# Substitutions in an antibody Fv against a DUF6894 protein

The target is a DUF6894 domain-containing protein from *Bradyrhizobium*.

Target sequence: MALYYFDTRDNDYFVPDDIGVEIATFDQVKLAASQAMADFAKDVLPGSVVRILSIEVRDSSGPVLRVVLRFEIEHQLAH

Starting Fv, with VH and VL each numbered sequentially: VH: QVQLVQSGAEVKKPGSSVKVSCKASGGTRTGWFASWVRQAPGQGLEYLGYIRSTYNSANYNEKFKGRVTITADKSTSTAYMELSSLRSEDTAVYYCARGDLDSRYEPPVMAVWGQGTMVTVSS VL: DVVMTQSPLSLPVTLGQPASISCRSSQSLLNPNGHTKLNWFQQRPGQSPRRLIYKASNRSSGVPDRFSGSGSGTDFTLKISRVEAEDVGVYYCMQTVQKPWTFGQGTKLEIK

A model of the two together, with the target as the first chain:
């Protein structure tokens, strides 16, 4: 078990994680970060046209994982 | 605007447990914080703990020595606080306070407060 | 635990006059990210608390601009530029830099 912090970034807005989550394996860290991104995207993407989200995971030694979602709605052009 | 509705007042005997609910109404986000704070009659505010819905990860004030359990149900947007081994000193109004994890405008910590739940512990 | 000490504990104020409430912490409230984790709350008689100020100096949505917060490190101040009758209540500071999160003991503002 190690303590990991899941910071969030929404374009220019950064929210540091002051809580942390205890997780046993790095594979579980990746799953948690992916689930956090899914929840984050569901909450903020509806109504967006261009948006860049990240979950930035760190431990006591510093950054360990970054999950990025780049979202864009492209208008379809007639041929 | 999010509105928080807490469960009703409770009267409990010493040694029992109480579980207070806090439901957000009017469309809620998947990721949120819920904090629990109590206030004994005529006294100040005392922090009990918080929970993050996304990770189901809670933090507790150690002064309660494991008597507090905080949980979240994302599907109903409801947070719960359970206090066990009740004593007369636990007589207080119990507040929940919440905010969304999307803090582009404001930090989520204790942004919106519920109406409070009076818990009376008497023999 | 980070101890939060407010002064005064009781603050009688004349309507229309300024009010100032002090909060001192036993440790710096500056987190490693450069943010000051100090909040101010207002509790009107018989009501739930309401957040007024976050990050020491930022007003929450819907808070009148007569409320302002200032300070850094361990010393913080909440100011009301012109006290109105609706400002009666108890004011609390709270830190979120270190677990467990802790409140000051409260300052009761009254109209004299």
């Amino acid at each position: 078990m190690a303590l990991y912090y899941f910071d969030t970034r929404d374009n220019d807005y950064f929210v540091p994680d002051d809580i942390g989550v205890e997780i046993a394996t790095f594979d579980q860290v990746k799953l948690a970060a992916s689930q956090a991104m899914a929840d984050f995207a569901k909450d903020v993407l509806p109504g967006s046209v261009v948006r860049i989200l990240s979950i930035e995971v760190r431990d006591s030694s510093g950054p360990v994982l970054r999950v990025v979602l780049r979202f864009e709605i492209e208008h379809q052009l007639a041929h | 605007q999010v509105q928080l509705v807490q469960s009703g007042a409770e009267v409990k005997k010493p040694g029992s447990s109480v579980k207070v609910s806090c439901k957000a109404s009017g469309g809620t986000r998947t990721g949120w914080f819920a904090s629990w704070v109590r206030q004994a009659p005529g006294q100040g505010l005392e922090y009990l703990g918080y929970i993050r819905s996304t990770y189901n990860s809670a933090n507790y004030n150690e002064k309660f020595k494991g008597r507090v359990t905080i949980t979240a149900d994302k599907s109903t947007s409801t947070a719960y606080m359970e206090l066990s081994s009740l004593r007369s000193e636990d007589t207080a109004v119990y507040y929940c306070a919440r905010g969304d994890l999307d803090s582009r405008y404001e930090p989520p910590v204790m942004a919106v407060w519920g109406q409070g739940t009076m818990v009376t512990v008497s023999s | 635990d980070v101890v939060m000490t407010q002064s005064p504990l009781s603050l009688p104020v004349t309507l229309g006059q300024p009010a100032s409430i002090s909060c001192r912490s036993s440790q710096s409230l500056l987190n490693p990210n450069g943010h000051t984790k100090l909040n101010w709350f207002q509790q009107r008689p018989g009501q739930s608390p309401r957040r007024l100020i976050y990050k020491a100096s930022n007003r929450s949505s819907g808070v009148p601009d007569r409320f302002s917060g200032s300070g850094s490190g361990t010393d913080f101040t909440l100011k009301i530029s012109r006290v109105e009758a609706e400002d009666v209540g108890v004011y609390y500071c709270m830190q979120t830099v270190q677990k467990p999160w802790t409140f000051g003991q409260g300052t009761k503002l009254e109209i004299k």

All structures and binding changes here are computed predictions, not measurements.

## VH arginine 29 to isoleucine and VH tyrosine 50 to leucine

VH Arg29, in CDR-H1, rests against target Asp43, and VH Tyr50, in CDR-H2, against target Ile19. What happens when both become aliphatic?

The pair is expected to hurt badly, so the starting design remains the baseline. The variant cannot be placed reliably on the target, leaving no contacts to explain the result or assign blame.

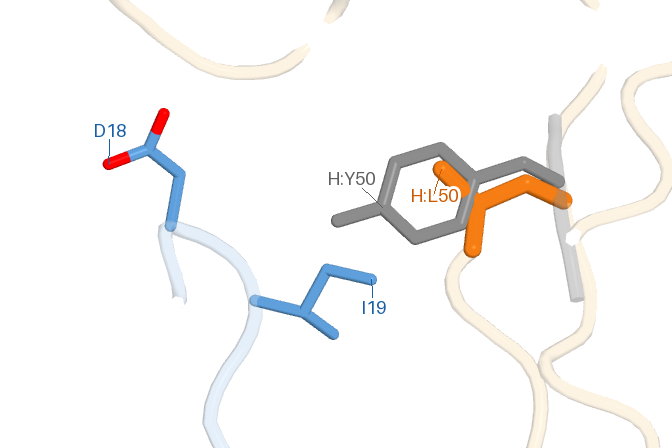
VH tyrosine 50 to leucine, overlaid on the starting pose near target Asp18 and Ile19, with the old side chain gray, the new orange and the target blue. Dashes in these pictures mark polar contacts in a single prediction; the text follows the consensus of the predictions, so the two can differ.

## VH aspartate 102 to tyrosine

VH Asp102, in CDR-H3, only grazes target Val44. How does an aromatic ring fare here?

It is expected to help greatly and enters the baseline. VH Tyr102 lies against target Thr8, Asp39 and Phe40. The ring probably fills space that aspartate leaves empty, while removing a negative charge near an acidic helix. Elsewhere, VL Asn33 gains a hydrogen bond to target Arg58 and VL His35 meets target Pro16, though VH Tyr55 leaves target Phe6.

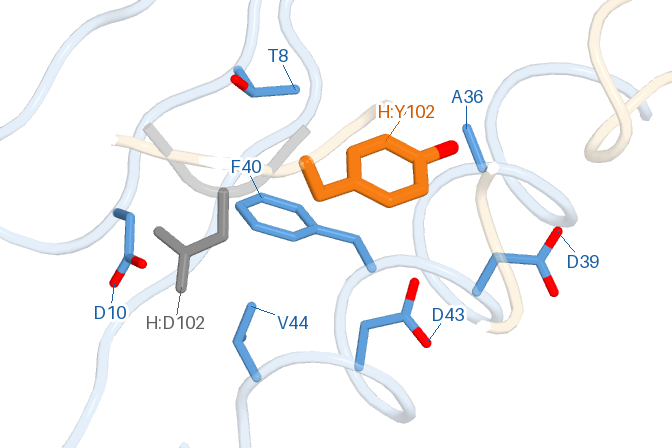
VH aspartate 102 to tyrosine, with target Thr8, Asp39, Phe40 and Val44.

## VH phenylalanine 33 to leucine and VH tyrosine 102 to tryptophan

VH Phe33, in CDR-H1, contacts target Ile19, while VH Tyr102 covers target Thr8, Asp39 and Phe40. What comes of shrinking the first and enlarging the second?

Together they are expected to help, and both are carried forward. VH Leu33 hardly reaches target Ile19, but VH Trp102 keeps the tyrosine's partners and adds target Ala36 and Asp43, hydrogen bonding to the latter. VH Tyr55 also regains target Phe6. The broader ring may explain the gain, although this trial cannot separate the substitutions.

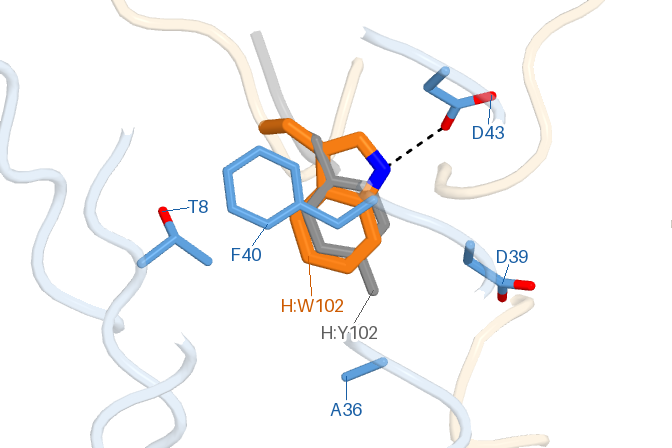
VH tyrosine 102 to tryptophan, with target Thr8, Ala36, Asp39, Phe40 and Asp43.

## VH threonine 54 to methionine

VH Thr54, in CDR-H2, sits against target Ala36 and hydrogen bonds to target Asp39. Does a longer, nonpolar side chain suit this spot?

Methionine is expected to hurt, so threonine stays. VH Met54 touches the same helix residues but loses the hydrogen bond, suggesting that a compact side chain with a hydroxyl fits better.

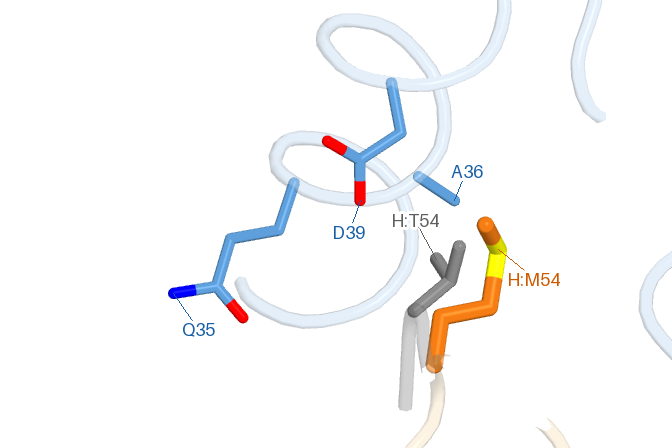
VH threonine 54 to methionine, with target Gln35, Ala36 and Asp39.

## VH arginine 29 to tyrosine and VH tryptophan 102 to histidine

VH Arg29 now only brushes target Asp43, whereas VH Trp102 spans target Thr8, Ala36, Asp39, Phe40 and Asp43. How do tyrosine and histidine compare?

They are expected to hurt severely, and neither is kept. VH Tyr29 settles against target Asp43, but VH His102 retains only target Phe40. The smaller, more polar ring probably covers this patch too poorly, though the tyrosine may contribute.

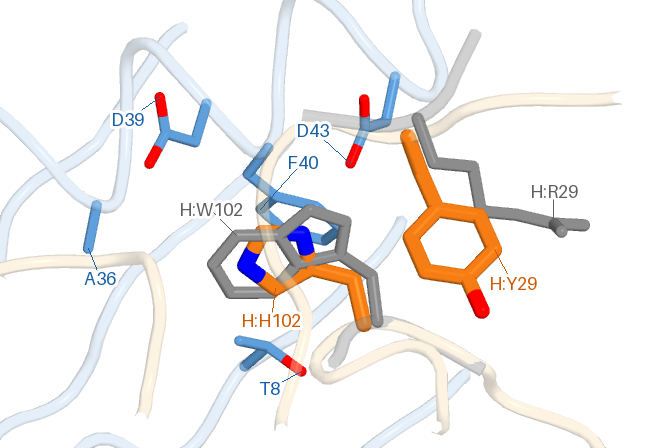
VH tryptophan 102 to histidine and VH arginine 29 to tyrosine, with target Thr8, Phe40 and Asp43.

## VH tyrosine 55 to phenylalanine and VH tryptophan 102 to phenylalanine

VH Tyr55, in CDR-H2, contacts target Phe6, Val21 and Ala36. VH Trp102 covers the patch around target Phe40 and hydrogen bonds to target Asp43. What if neither ring has a polar group?

Little change is predicted, and the baseline stands. VH Phe55 keeps the same neighbors. VH Phe102 holds target Thr8, Asp39 and Phe40 but gives up Ala36 and Asp43, so covering the core of the patch seems to matter more than the hydrogen bond.

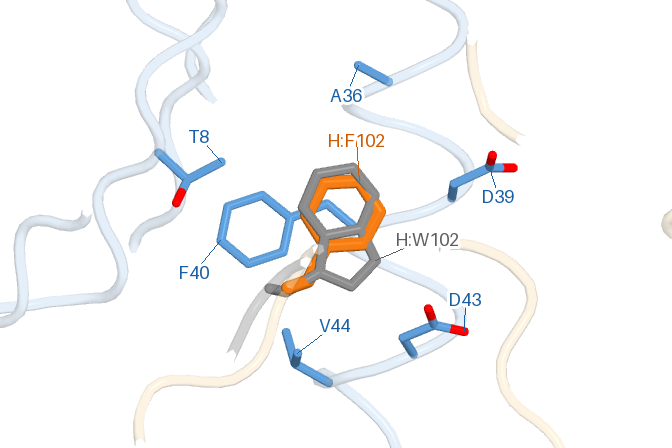
VH tryptophan 102 to phenylalanine, with target Thr8, Asp39, Phe40 and Asp43.

## VH tyrosine 55 to phenylalanine

VH Tyr55 lies among target Phe6, Val21 and Ala36. What does removing its hydroxyl do alone?

The substitution is expected to be neutral and is not adopted. VH Phe55 retains those contacts and adds target Ala32. These nonpolar neighbors apparently have little use for a hydroxyl.

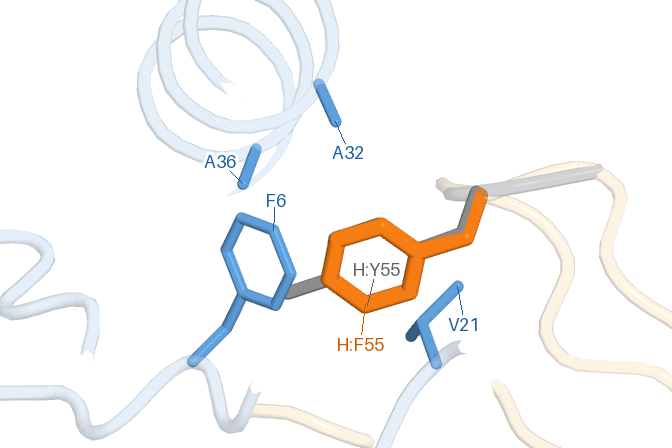
VH tyrosine 55 to phenylalanine, with target Phe6, Val21, Ala32 and Ala36.

## VH arginine 104 to lysine

VH Arg104, in CDR-H3, forms a salt bridge with target Asp10, leans on target Tyr13 and lies near the like charge of target Arg51. Does the choice of cation matter?

Lysine is expected neither to help nor to hurt, so arginine remains. VH Lys104 stays beside target Tyr13 and Arg51 but loses the salt bridge, which therefore seems to add little.

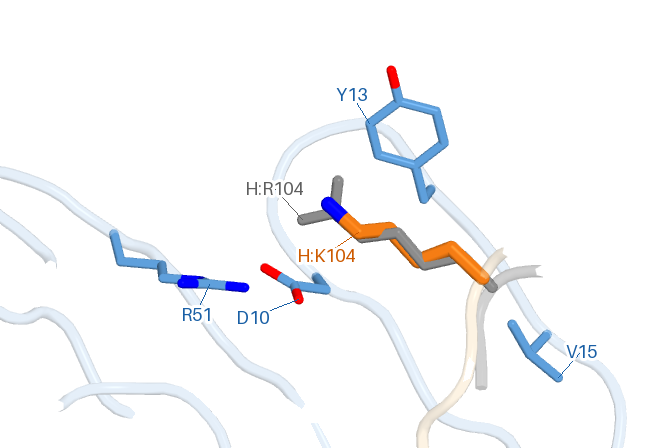
VH arginine 104 to lysine, with target Asp10, Tyr13 and Arg51.

## VH arginine 29 to tyrosine and VH glycine 31 to arginine

In CDR-H1, VH Arg29 skims target Asp43, and VH Gly31 hydrogen bonds to it through the backbone. What follows from adding a ring and moving the positive charge along the loop?

This is expected to hurt, and the baseline holds. Both new side chains touch target Asp43, and VH Arg31 adds a salt bridge while keeping the backbone bond. However, VH Trp102 loses its hold on that aspartate. Crowding is a plausible cause, since losing that contact is tolerated with VH Phe102.

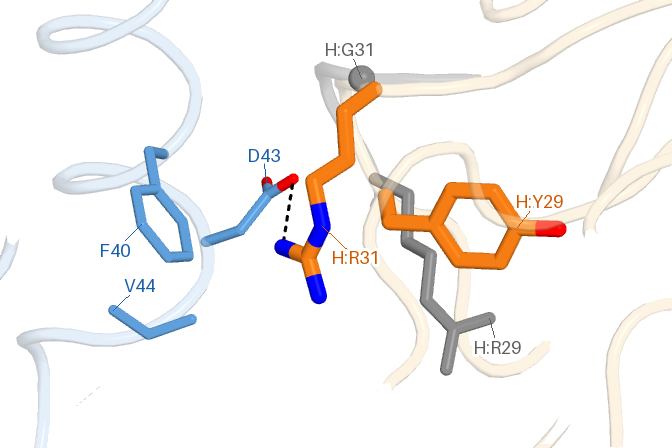
VH glycine 31 to arginine and VH arginine 29 to tyrosine, with target Phe40, Asp43 and Val44.

## VH threonine 54 to lysine and VL lysine 37 to asparagine

VH Thr54 touches target Ala36 and hydrogen bonds to target Asp39, while VL Lys37, in CDR-L1, pairs with the charge of target Asp18. What if VH gains a lysine and VL loses one?

The exchange is expected to hurt and is dropped. VH Lys54 forms a salt bridge with target Asp39 but leaves Ala36, and VL Asn37 trades its salt bridge for a hydrogen bond. Either could be responsible, though the methionine trial also suggests that long side chains suit VH position 54 poorly.

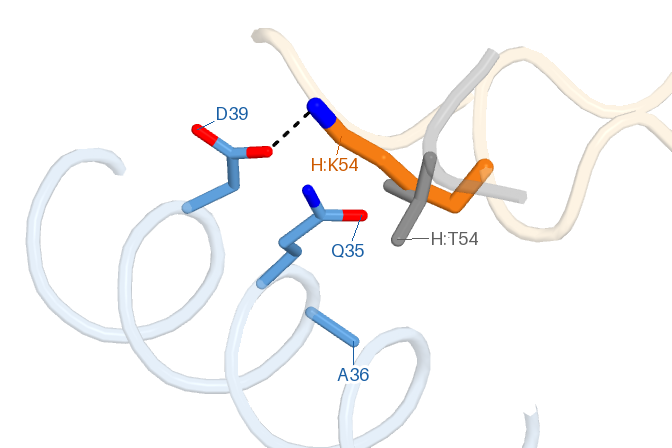
VH threonine 54 to lysine, with target Gln35, Ala36 and Asp39.

## VH tyrosine 55 to asparagine and VH arginine 104 to asparagine

VH Tyr55 meets target Phe6, Val21 and Ala36, and VH Arg104 engages target Asp10 and Tyr13. How does a small amide serve at each site?

The combination is expected to hurt, leaving the baseline unchanged. VH Asn55 makes only glancing contact, and neighboring VH Thr54 loses its hydrogen bond. VH Asn104 keeps target Tyr13 without the salt bridge. Because VH Lys104 sheds that bridge harmlessly, lost nonpolar contact at VH position 55 is the likelier cause.

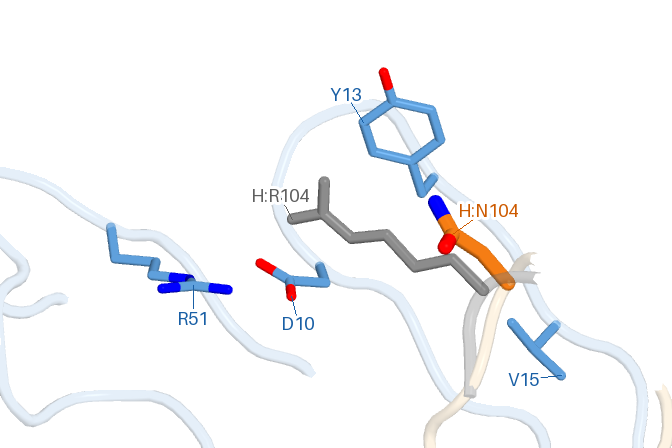
VH arginine 104 to asparagine, with target Asp10, Tyr13 and Arg51.

## VH serine 103 to leucine and VH arginine 104 to alanine

VH Ser103 scarcely reaches target Val15, while VH Arg104 contacts target Asp10 and Tyr13. What does shifting bulk along CDR-H3 do?

It is expected to hurt, so neither substitution stays. VH Leu103 now touches target Asp43, and VH Ala104 holds target Tyr13 only by a backbone hydrogen bond. The change of partner suggests an unfavorable shift of the loop, but the two effects cannot be separated.

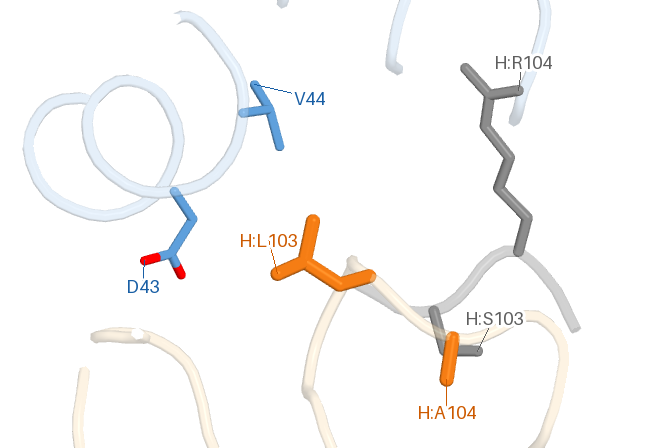
VH arginine 104 to alanine and VH serine 103 to leucine, with the earlier binder overlaid on the new pose near target Asp43 and Val44.

## VL tryptophan 101 to methionine

VL Trp101, in CDR-L3, presses against target Ile19. Can a flexible nonpolar side chain do the same job?

Methionine is expected to hurt, and tryptophan is retained. VL Met101 makes no consistent contact with the target. The broad, rigid ring probably reaches target Ile19 more reliably, and it may also support the surrounding loops.

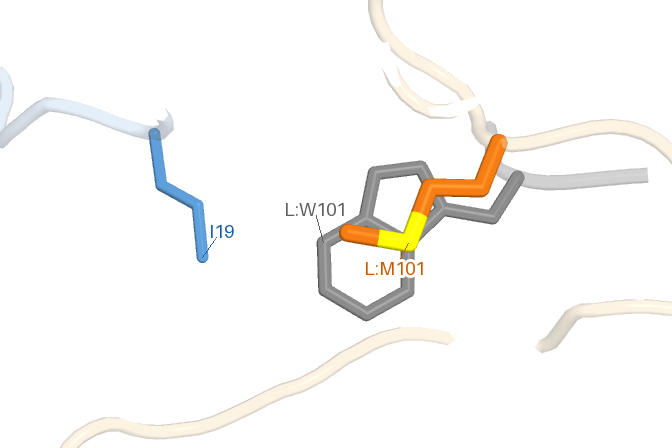
VL tryptophan 101 to methionine, with target Ile19.

## VH arginine 52 to isoleucine and VL lysine 37 to leucine

VH Arg52, in CDR-H2, forms a salt bridge with target Asp17, touches target Ile19 and hydrogen bonds to the backbone of target Gly20. VL Lys37 pairs with target Asp18. What happens when both become nonpolar?

The pair is expected to help and joins the baseline. VH Ile52 only brushes the target loop, and VL Leu37 rests against target Asp18. Meanwhile, VH Leu33 closes on target Ile19, VH Tyr55 reaches target Ala32, and VL Asn33 hydrogen bonds to the backbone of target Asp17. VH Arg104 also moves clear of target Arg51.

Salt bridges must repay the cost of stripping water from their charges, so a closer fit nearby may outweigh them. Neither substitution can be credited alone.

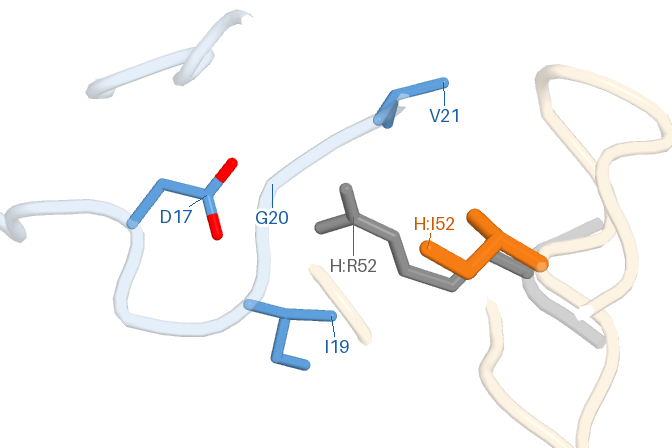
VH arginine 52 to isoleucine, with target Asp17, Ile19, Gly20 and Val21.

## VH tyrosine 55 to phenylalanine and VH arginine 104 to proline

VH Tyr55 now contacts target Phe6, Val21, Ala32 and Ala36. VH Arg104 lies against target Tyr13 and makes a backbone hydrogen bond to it. How do phenylalanine and proline fare?

Predicted binding is about the same, so the baseline stays. VH Phe55 preserves its contacts, VH Pro104 merely grazes target Val15, and VH Trp102 sits less closely against target Asp43. Contact with target Tyr13 appears dispensable here.

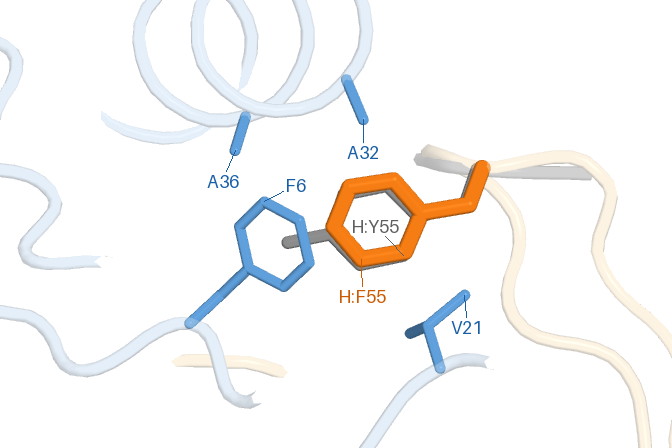
VH tyrosine 55 to phenylalanine, with target Phe6, Val21, Ala32 and Ala36.

## VH threonine 30 to tyrosine and VH tyrosine 55 to valine

VH Thr30, in CDR-H1, touches target Lys42 and hydrogen bonds to target Asp43 and the backbone of target Asp39. VH Tyr55 covers the nonpolar patch around target Val21. What if the first grows and the second shrinks?

No appreciable change is expected, and neither is carried forward. VH Tyr30 lies along target Asp39, Lys42 and Asp43, keeping its backbone bond to the last. VH Val55 still contacts target Val21 and Ala32. A smaller nonpolar residue may suffice there, or the substitutions may offset each other.

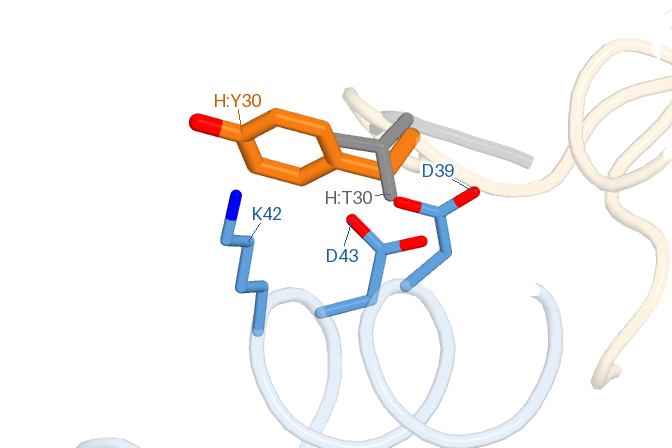
VH threonine 30 to tyrosine, with target Asp39, Lys42 and Asp43.

## VH arginine 29 to alanine

In this baseline, VH Arg29 lies against target Asp43 and hydrogen bonds to its backbone. What does trimming it to a methyl group do?

This is expected to make little difference, and arginine stays. VH Ala29 has only faint contact with target Asp43, implying that the long side chain contributes little.

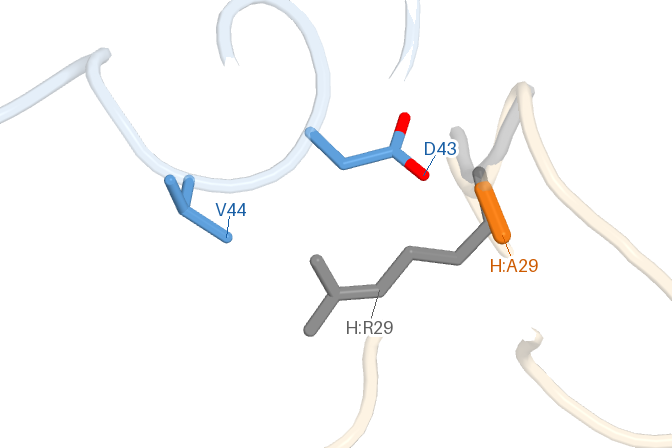
VH arginine 29 to alanine, with target Asp43 and Val44.

## VH glycine 31 to histidine and VL leucine 37 to tyrosine

The backbone of VH Gly31 hydrogen bonds to target Asp43, and VL Leu37 touches target Asp18. How do rings fit at these sites?

They are expected to hurt greatly, and both are discarded. VL Tyr37 gains a hydrogen bond to target Asp18. VH His31 touches target Asp43 but loses the backbone bond, while VH Arg29 and Thr30 lose their bonds to the target's backbone. Bulk in place of glycine probably displaces CDR-H1, although the VL substitution may share the blame.

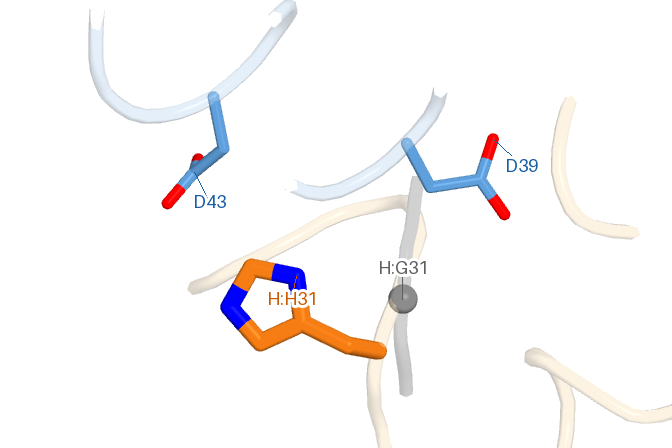
VH glycine 31 to histidine, with target Asp39 and Asp43.

## What this target wants from a binder

The best design overall combines VH phenylalanine 33 to leucine, VH arginine 52 to isoleucine, VH aspartate 102 to tryptophan and VL lysine 37 to leucine. It is predicted to bind far better than the start.

Final Fv: VH: QVQLVQSGAEVKKPGSSVKVSCKASGGTRTGWLASWVRQAPGQGLEYLGYIISTYNSANYNEKFKGRVTITADKSTSTAYMELSSLRSEDTAVYYCARGDLWSRYEPPVMAVWGQGTMVTVSS VL: DVVMTQSPLSLPVTLGQPASISCRSSQSLLNPNGHTLLNWFQQRPGQSPRRLIYKASNRSSGVPDRFSGSGSGTDFTLKISRVEAEDVGVYYCMQTVQKPWTFGQGTKLEIK

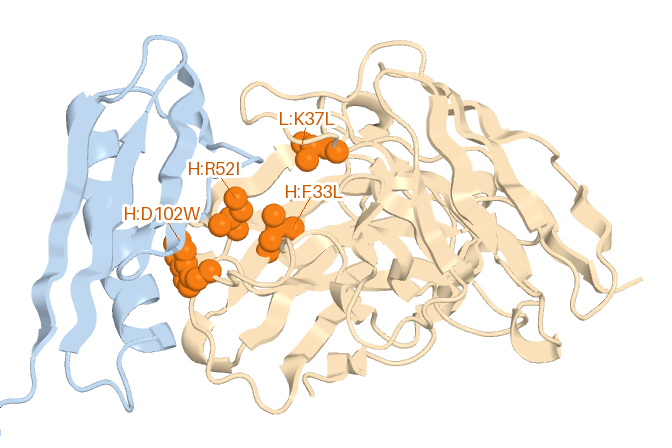
The final complex, with the target pale blue, the binder pale orange and side chains that differ from the start as orange spheres.

Most clearly, the predictions favor a large aromatic residue at VH position 102, covering target Thr8, Asp39 and Phe40. Tryptophan and phenylalanine both serve, while designs with aspartate or histidine fare much worse. Along the same helix, they favor VH Thr54 hydrogen bonding to target Asp39 and VH Gly31 bringing its backbone to target Asp43. VH position 55 appears to need nonpolar surface against target Val21 and its neighbors.

Around target Ile19, the preferred design is hydrophobic, with VH Leu33 and Tyr50 in contact and VL Trp101 retained. The adjacent target Asp17 and Asp18 receive hydrogen bonds from VL Asn31, Asn33 and His35, and the pair VH Ile52 and VL Leu37 is favored over the original cations.

VH positions 29 and 104 tolerate some substitutions, although every variant with isoleucine or tyrosine at VH position 29 fares worse, always alongside another change. The predictions argue against bulk at VH position 31, long side chains at VH position 54, a small polar residue at VH position 55, and adding positive charge merely because the target surface is acidic.